Designing a minibinder against a metal-dependent phosphohydrolase from Sporomusa

Target sequence: MTELNYLYQWLEKYIHTYYTDDKFIMERVLLKEEHSKRVADNTVKLAQYANLTARQQTLAEVIGLFHDLARFRQVTEYRTFVDAESFDHGNVGAVMLAESGLLQEFSPVEQTAITFAIIAHNKMSIAPTTPENELFAKIIRDADKLDIFRVLPPIQANHDYSPIMLEQLKNGGVLSYTDVKTVADKRLIRLSWFYDINFDWTLIQLVEEGHLKRQLAALPDNEDCSVIKATLNEYIDNRLK

Starting binder: MSPFDKLEERLRSILRRGPDAPTRRQVASLFEELRSLLNSKIPGLSEELRVMVFREVLDSVERNGGESRYDF

The two are predicted to dock like this:
Amino acid sequence: MTELNYLYQWLEKYIHTYYTDDKFIMERVLLKEEHSKRVADNTVKLAQYANLTARQQTLAEVIGLFHDLARFRQVTEYRTFVDAESFDHGNVGAVMLAESGLLQEFSPVEQTAITFAIIAHNKMSIAPTTPENELFAKIIRDADKLDIFRVLPPIQANHDYSPIMLEQLKNGGVLSYTDVKTVADKRLIRLSWFYDINFDWTLIQLVEEGHLKRQLAALPDNEDCSVIKATLNEYIDNRLK
Amino acid sequence: MSPFDKLEERLRSILRRGPDAPTRRQVASLFEELRSLLNSKIPGLSEELRVMVFREVLDSVERNGGESRYDF
Repeated sequence: MTELNYLYQWLEKYIHTYYTDDKFIMERVLLKEEHSKRVADNTVKLAQYANLTARQQTLAEVIGLFHDLARFRQVTEYRTFVDAESFDHGNVGAVMLAESGLLQEFSPVEQTAITFAIIAHNKMSIAPTTPENELFAKIIRDADKLDIFRVLPPIQANHDYSPIMLEQLKNGGVLSYTDVKTVADKRLIRLSWFYDINFDWTLIQLVEEGHLKRQLAALPDNEDCSVIKATLNEYIDNRLK
Repeated sequence: MSPFDKLEERLRSILRRGPDAPTRRQVASLFEELRSLLNSKIPGLSEELRVMVFREVLDSVERNGGESRYDF
């Protein structure tokens, strides 16, 4: 923890430079400040669950703390978190961290693991890499989604789901934003994230805390959504056996 | 040809594609940062890390078609 104190202090000071009287930006800066700290906590807990060394737990904590580094610039300059309307916050964040000099105390292998994980955290899939880089990428992707489910209520929308999205989710698996037409479709995207959880520990947290139940309860009682619920529940039951 | 020369050539190739390509917009928004990374003299920032970050960024843009999947 003493080793990481300089990182926490640096990030606090950096984020403070984005504090502003613009309420839209300030609310989002504060959201991401707290999110970054909670995700760092999640990465440590997940690394402990996976029986990683104390050093690996340190790497996980750094990745969690800095994974959204570019978000403060993103919301300030573009007034959005949508990467397609601005820039890829994973890629930019990794470049920013690499250029910061903050990683100079880490070995080249460790610096690679940290920056690769940040790049990978917001991608559809993890690019081919070494087993250790893949492990840290899996950790940050789970830790990030866990906080999102904890912090954000189910998406409020009507039930005007696109047929292609319903059919894809009835078959199970992660959905792509390229097919989104409606706000309701975003609810389906969020549900599909359960298929993209890498560790049983994470999935157990999501189930025991009631997030699965709350997300499913947002769906209407019709034939398509009954299949979606049954398919996802079966997947999770099989996964946790 | 150095690893940086090859990566810069990939960058220029992406930038010369059709003007509406999402990959071009994503790369254009990172162009100055990627060039800064190439020329960095920051202590503790190894050549291997600079090459890896540059390569992984370009690979992600080309693999994902310029689209990222992200949290809200």

Every structure and binding outcome described here comes from computer prediction, not from measurement.

Variant 1 makes four changes to the binder: Q26I, L37D, R63K and F72Y. The predicted effect is strongly negative. In the starting design, our first incumbent, Gln26 in helix 2 hydrogen-bonds to the backbone of target Asp88, Leu37 lies against target Glu99, and the terminal Phe72 touches target Leu152. Isoleucine cannot make that hydrogen bond, and aspartate would set acid beside acid. The variant has no reliable placement, however, so these remain suspicions.

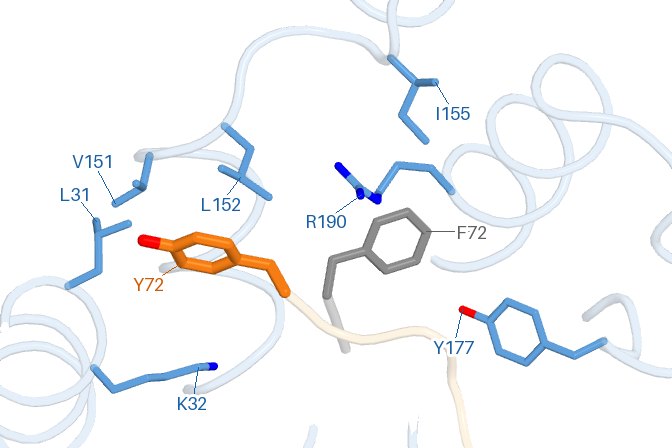
F72Y near target Leu31, Lys32 and Leu152, with the old side chain in gray, the new in orange and target residues in blue. Only one of the repeated predictions is pictured each time, with dashes for its possible hydrogen bonds; the discussion ignores those that don't recur across predictions.

Variant 2 combines R63E in helix 3 with Y70F, D71L and F72R in the tail. It is predicted to destabilize the complex severely. Again the binder finds no convincing position. The incumbent's Tyr70 and Phe72 meet target Val82 and Leu152, and putting a charge in place of the terminal ring may spoil a hydrophobic contact, though we cannot separate the changes.

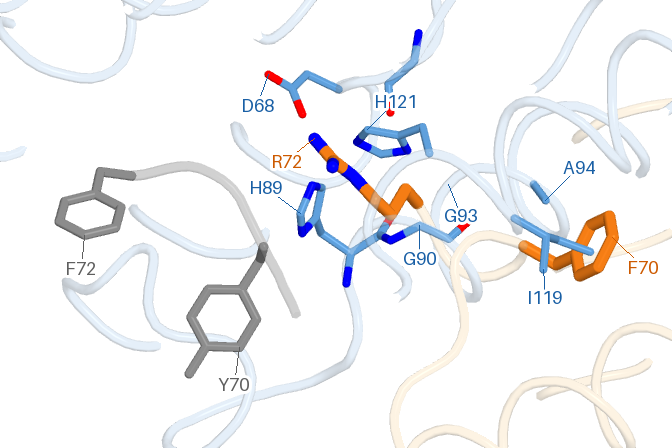
Y70F and F72R, overlaid on the earlier design's pose, with target His67, Asp68, His89 and His121.

Variant 3 carries R25K and V53P, and the predicted effect is strongly negative. Binder Arg25 only grazes target Ala84, whereas Val53 rests on target Val95 and Thr115. Proline lacks the amide hydrogen a helix needs, so it plausibly distorts helix 3, but there is no dependable pose to check.

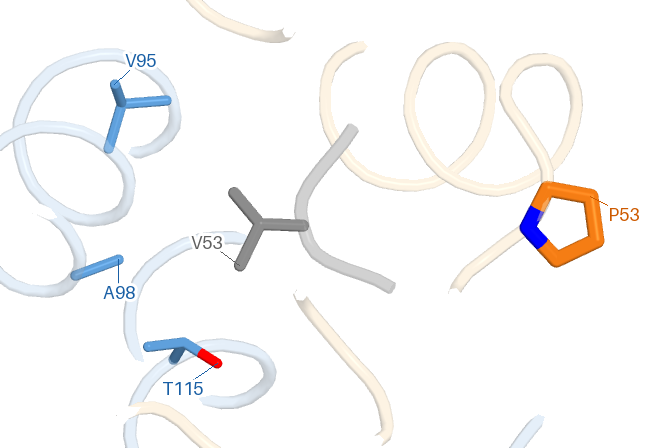
V53P, overlaid on the earlier design's pose, with target Val95, Ala98 and Thr115.

Variant 4 introduces M52E and E56Q in helix 3. The pair is predicted to stabilize the complex. Binder Glu52 touches target Thr112 as methionine did. Gln56 keeps the glutamate's contacts with target Phe116 and Ile119, and adds hydrogen bonds to Thr115 and the backbone of Thr112 and Phe116. An amide can donate hydrogen bonds where a carboxylate cannot, which probably helps here. This becomes the incumbent.

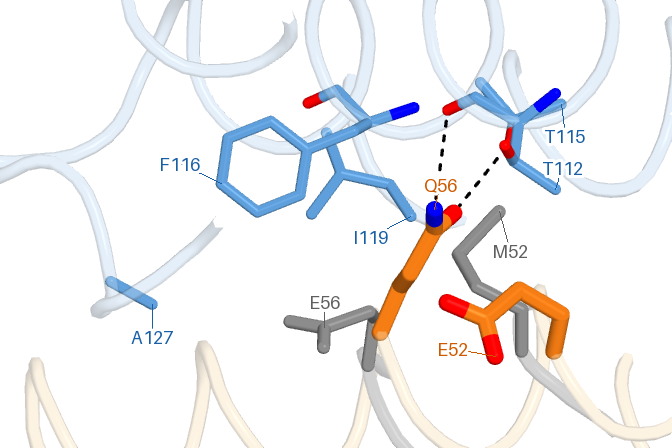
M52E and E56Q beside target Thr112, Thr115, Phe116 and Ile119.

Variant 5 brings Q26V, R63H, R69I and Y70S, with a large positive predicted effect. The binder shifts on the target. Its Arg69 sat near target Arg141 and Lys145, both positive. Ile69 removes that repulsion, at the cost of a salt bridge to target Asp196, while keeping the backbone pairing with Asn122 and nestling against Lys123, Met124 and Tyr177. Binder Ser70 touches target Val82 and bonds to the Asp83 backbone, where tyrosine had little contact. Binder His63 keeps a bond to target Ser125 and reaches Pro128, while Val26 gives up glutamine's contacts. The credit is shared, and all four changes go forward.

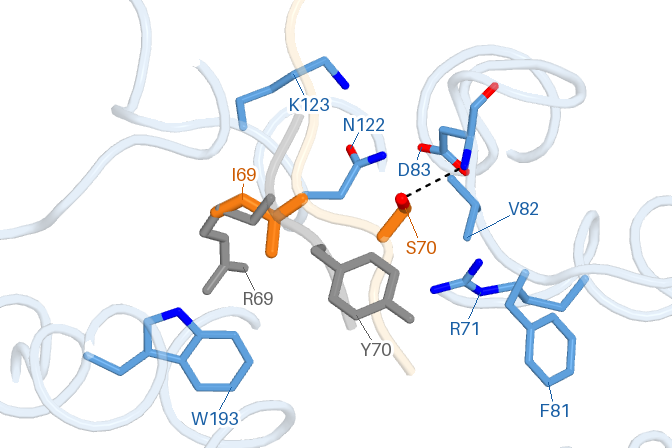
R69I and Y70S with target Val82, Asp83, Asn122 and Lys123.

Variant 6 pairs R25K with F72E. It is predicted to destabilize the complex substantially. The incumbent's Phe72 fills a largely hydrophobic pocket formed by target Leu31, Lys32, His35, Ile148, Val151 and Leu152. Glutamate keeps the backbone hydrogen bonds and gains a salt bridge to target Arg190, but abandons that packing. Binder Lys25 stays by target Ala84, so the emptied pocket is the likelier cause.

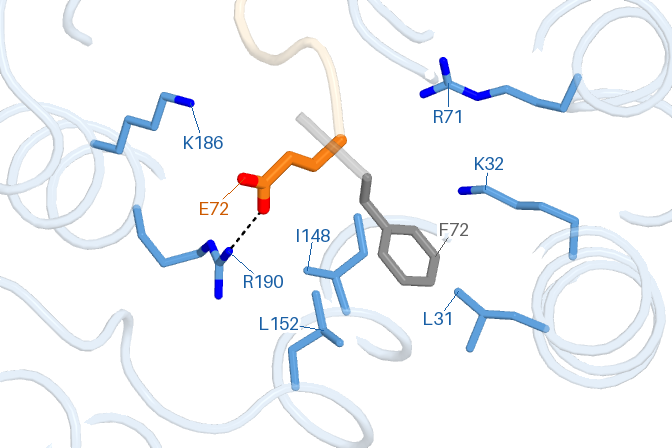
F72E among target Leu31, Lys32, Ile148, Leu152 and Arg190.

Variant 7 makes Q56M and S70Y, and the predicted effect is sharply negative. Binder Met56 covers much the same surface as glutamine but loses its hydrogen bonds to target Thr112, Thr115 and Phe116. Binder Tyr70 reaches target Tyr177 but drops serine's bond to the Asp83 backbone. At both sites, extra nonpolar contact seems a poor trade for well-placed hydrogen bonds.

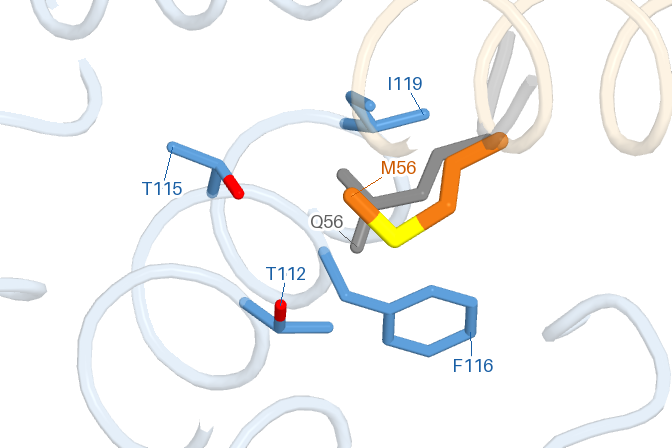
Q56M against target Thr112, Thr115, Phe116 and Ile119.

Variant 8 tries E33Q and I69Q. Here too the predicted effect is large and negative. In helix 2, Gln33 relieves a repulsion with target Glu99 but makes little contact of its own. Binder Gln69 bonds to target Lys145 and Asp196, yet loses isoleucine's packing with Lys123, Met124 and Tyr177. As with the earlier arginine, polar partners appear not to replace that nonpolar fit.

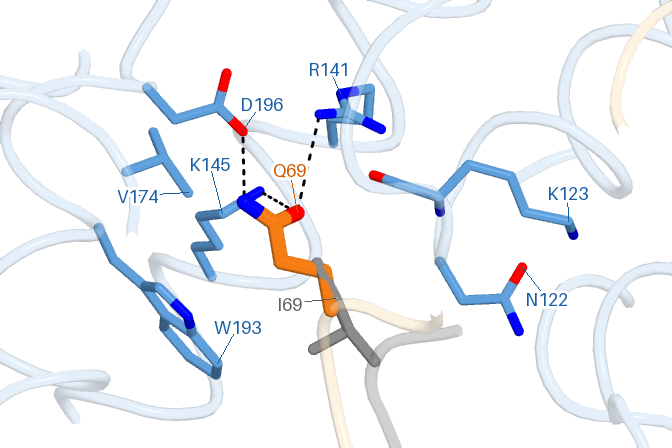
I69Q with target Asn122, Lys123, Lys145 and Asp196.

Variant 9 contains A28G and L49F, which together are predicted to stabilize the complex. Binder position 28 has no lasting target contact either way. In helix 3, Phe49 keeps leucine's contacts with target Ala98, Gln111 and Thr115 and extends to Leu103, suggesting that the ring fills this patch better. Elsewhere, binder Glu33 regains a salt bridge to target Arg73, and Ser36 a bond to target Glu99. We have a new incumbent.

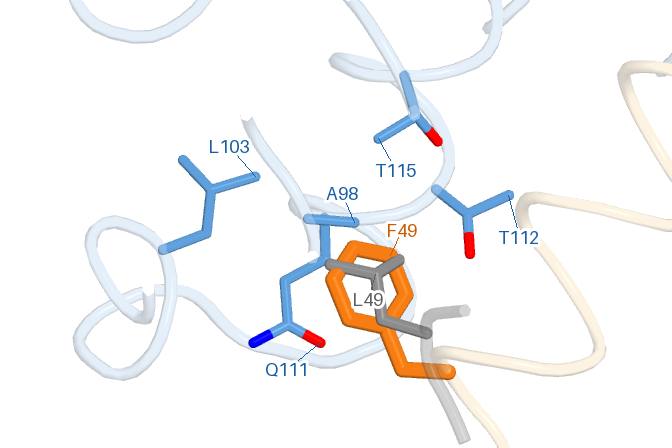
L49F beside target Ala98, Leu103, Gln111 and Thr115.

Variant 10 makes L30M and E67D. The predicted effect is negative. Binder Met30, like leucine, only brushes the target, and Asp67 preserves glutamate's contact with target Met124 and bond to Thr178. Binder Ser68 slips off target Asp83, but the contacts offer no clear explanation.

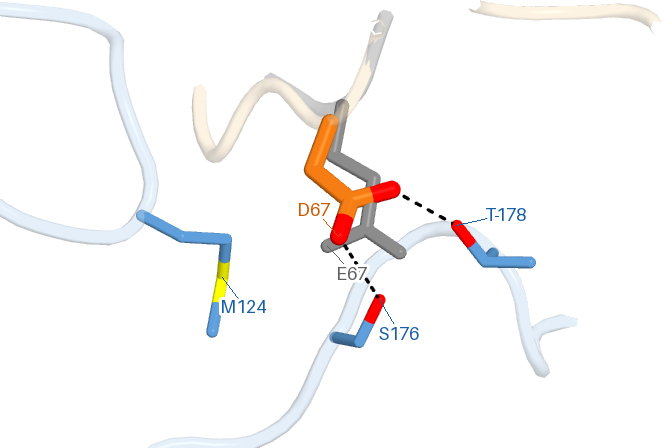
E67D near target Met124, Ser176 and Thr178.

Variant 11 combines R25K, L45N, F49N and D71T, and is predicted to destabilize the complex greatly. Binder Asn49 bonds to target Gln111 but surrenders the ring's broad packing, a plausible main cost despite a new bond from Asn45 to the target Ala98 backbone. Binder Lys25 also loses arginine's bond to the target Ala84 backbone, and Thr71 loses the salt bridge to target Lys186.

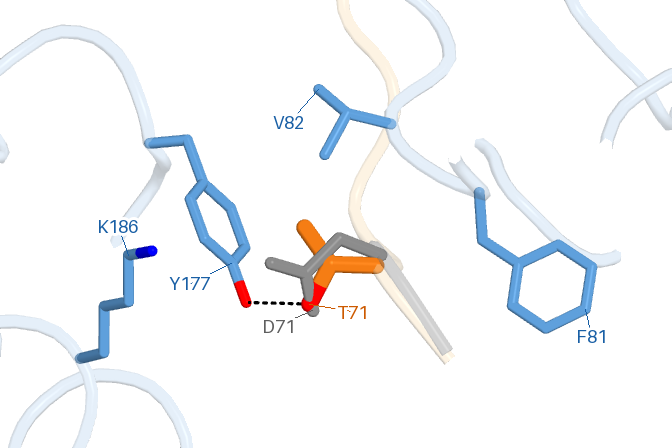
D71T with target Phe81, Val82, Tyr177 and Lys186.

Variant 12 introduces G18A, P22G, I42T and D71R. The predicted effect is positive. Binder positions 18 and 22 stay clear of the target. Loop residue Thr42 bonds to the backbone of target Glu99, which isoleucine merely skimmed. Binder Arg71 trades aspartate's salt bridge with target Lys186 for one with Asp144, bonds to the His121 backbone and lies along Lys145 and Ile148, although target Arg141 and Lys145 share its charge. Either new set of contacts could contribute. This variant takes over as incumbent.

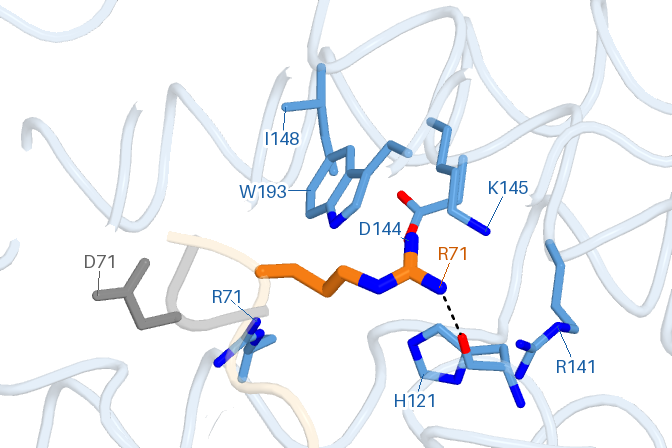
D71R among target His121, Arg141, Asp144, Lys145 and Ile148.

Variant 13 carries F49L, H63K, I69R and S70Y, and the predicted effect is strongly negative. Binder Leu49 no longer reaches target Leu103, Thr112 or Thr115, and Lys63 loses histidine's bonds to target Ser125 and the Ile126 backbone. In the tail, Arg69 loses the backbone pairing with target Asn122, while Tyr70 only grazes target Asp83. Several anchors go at once, so we cannot apportion the damage.

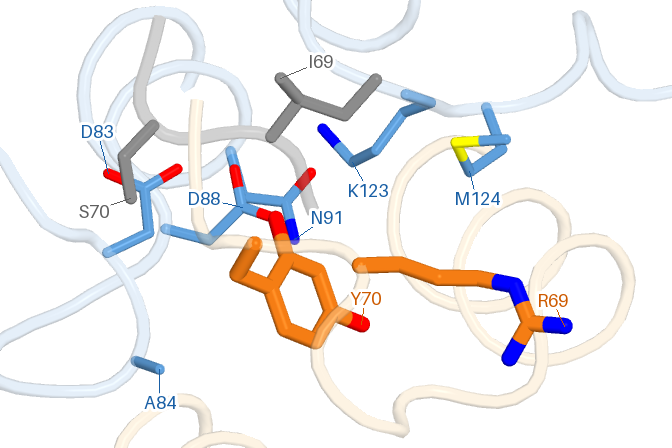
I69R and S70Y, with the old binder overlaid on the new pose, near target Asp83, Lys123 and Met124.

Variant 14 makes L37Y, P43T, V57Q and S70N. These are predicted to destabilize the complex. Binder Tyr37 loosens leucine's hold on target Val95 and Glu99. Binder Asn70 bonds to target Arg71 and Asp144 but leaves Val82 and Asp83. Little changes at binder positions 43 and 57, so the poorer fit of the larger side chains at 37 and 70 may be responsible.

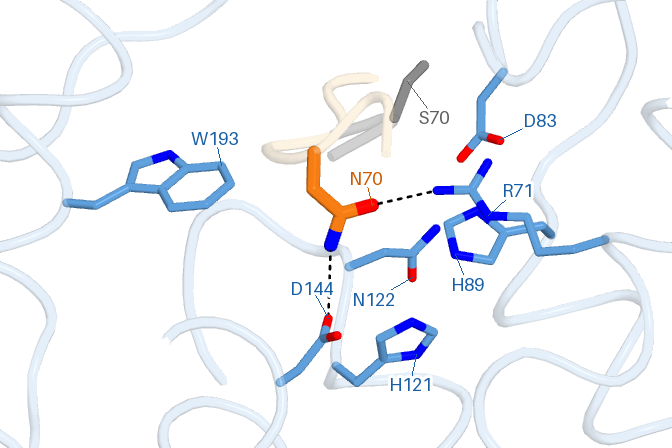
S70N with target Arg71, Asp83 and Asp144.

Variant 15 combines V53L, H63E, E67D and R71A. The predicted effect is roughly neutral. Binder Leu53 swaps target Ala98 for Val95, and Asp67 remains peripheral. Binder Glu63 loses histidine's hydrogen bonds, while Ala71 gives up the salt bridge to target Asp144, escapes the nearby positive charges and touches target Trp193. Unless gains mask losses, neither histidine at 63 nor arginine at 71 is essential. The incumbent stays.

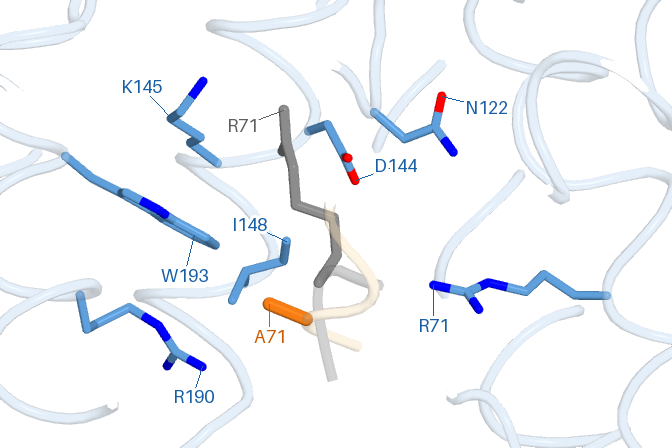
R71A near target Asp144, Lys145, Ile148 and Trp193.

The best design is therefore variant 12, which inherits the changes of variants 4, 5 and 9. It is predicted to form a much more stable complex than the starting binder, with a confidently modelled interface.

Final binder: MSPFDKLEERLRSILRRAPDAGTRRVVGSLFEELRSLLNSKTPGLSEEFRVEVFRQVLDSVEHNGGESISRF

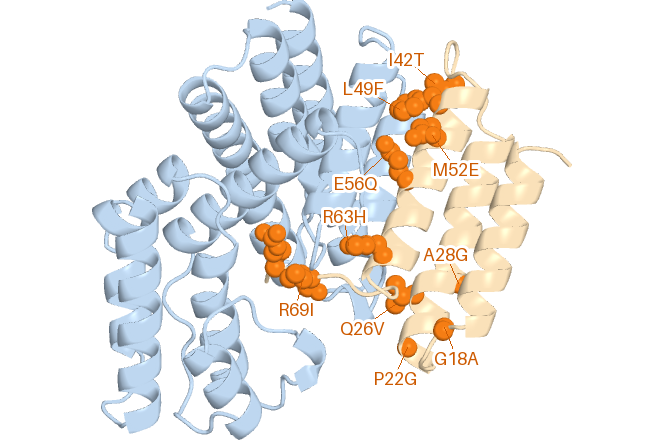
The final complex, with the target in pale blue, the binder in pale orange and side chains that differ from the start as orange spheres.

So what does this target want? Because changes always came in groups, our answers are inferences. On the binder's helix 3, the predictions favor an aromatic ring at 49 against target Ala98, Leu103 and Thr115, an aliphatic residue at 53, and an amide at 56 bonding to target Thr112, Thr115 and Phe116. On helix 2, they favor keeping Glu33 by target Arg73 and Leu37 by target Val95 and Glu99.

In the binder's tail, they favor isoleucine at 69 against target Met124 and Tyr177, with its backbone paired to target Asn122, a small serine at 70 by target Val82 and Asp83, and phenylalanine at 72 in the pocket of target Leu31, Ile148 and Leu152. Binder positions 63 and 71 look more tolerant. The predictions disfavor proline within helix 3, bulk at 70, polar or charged replacements at 49, 69 and 72, and possibly lysine at 25. Against this target, a new hydrogen bond or salt bridge is not expected to repay the loss of good hydrophobic packing.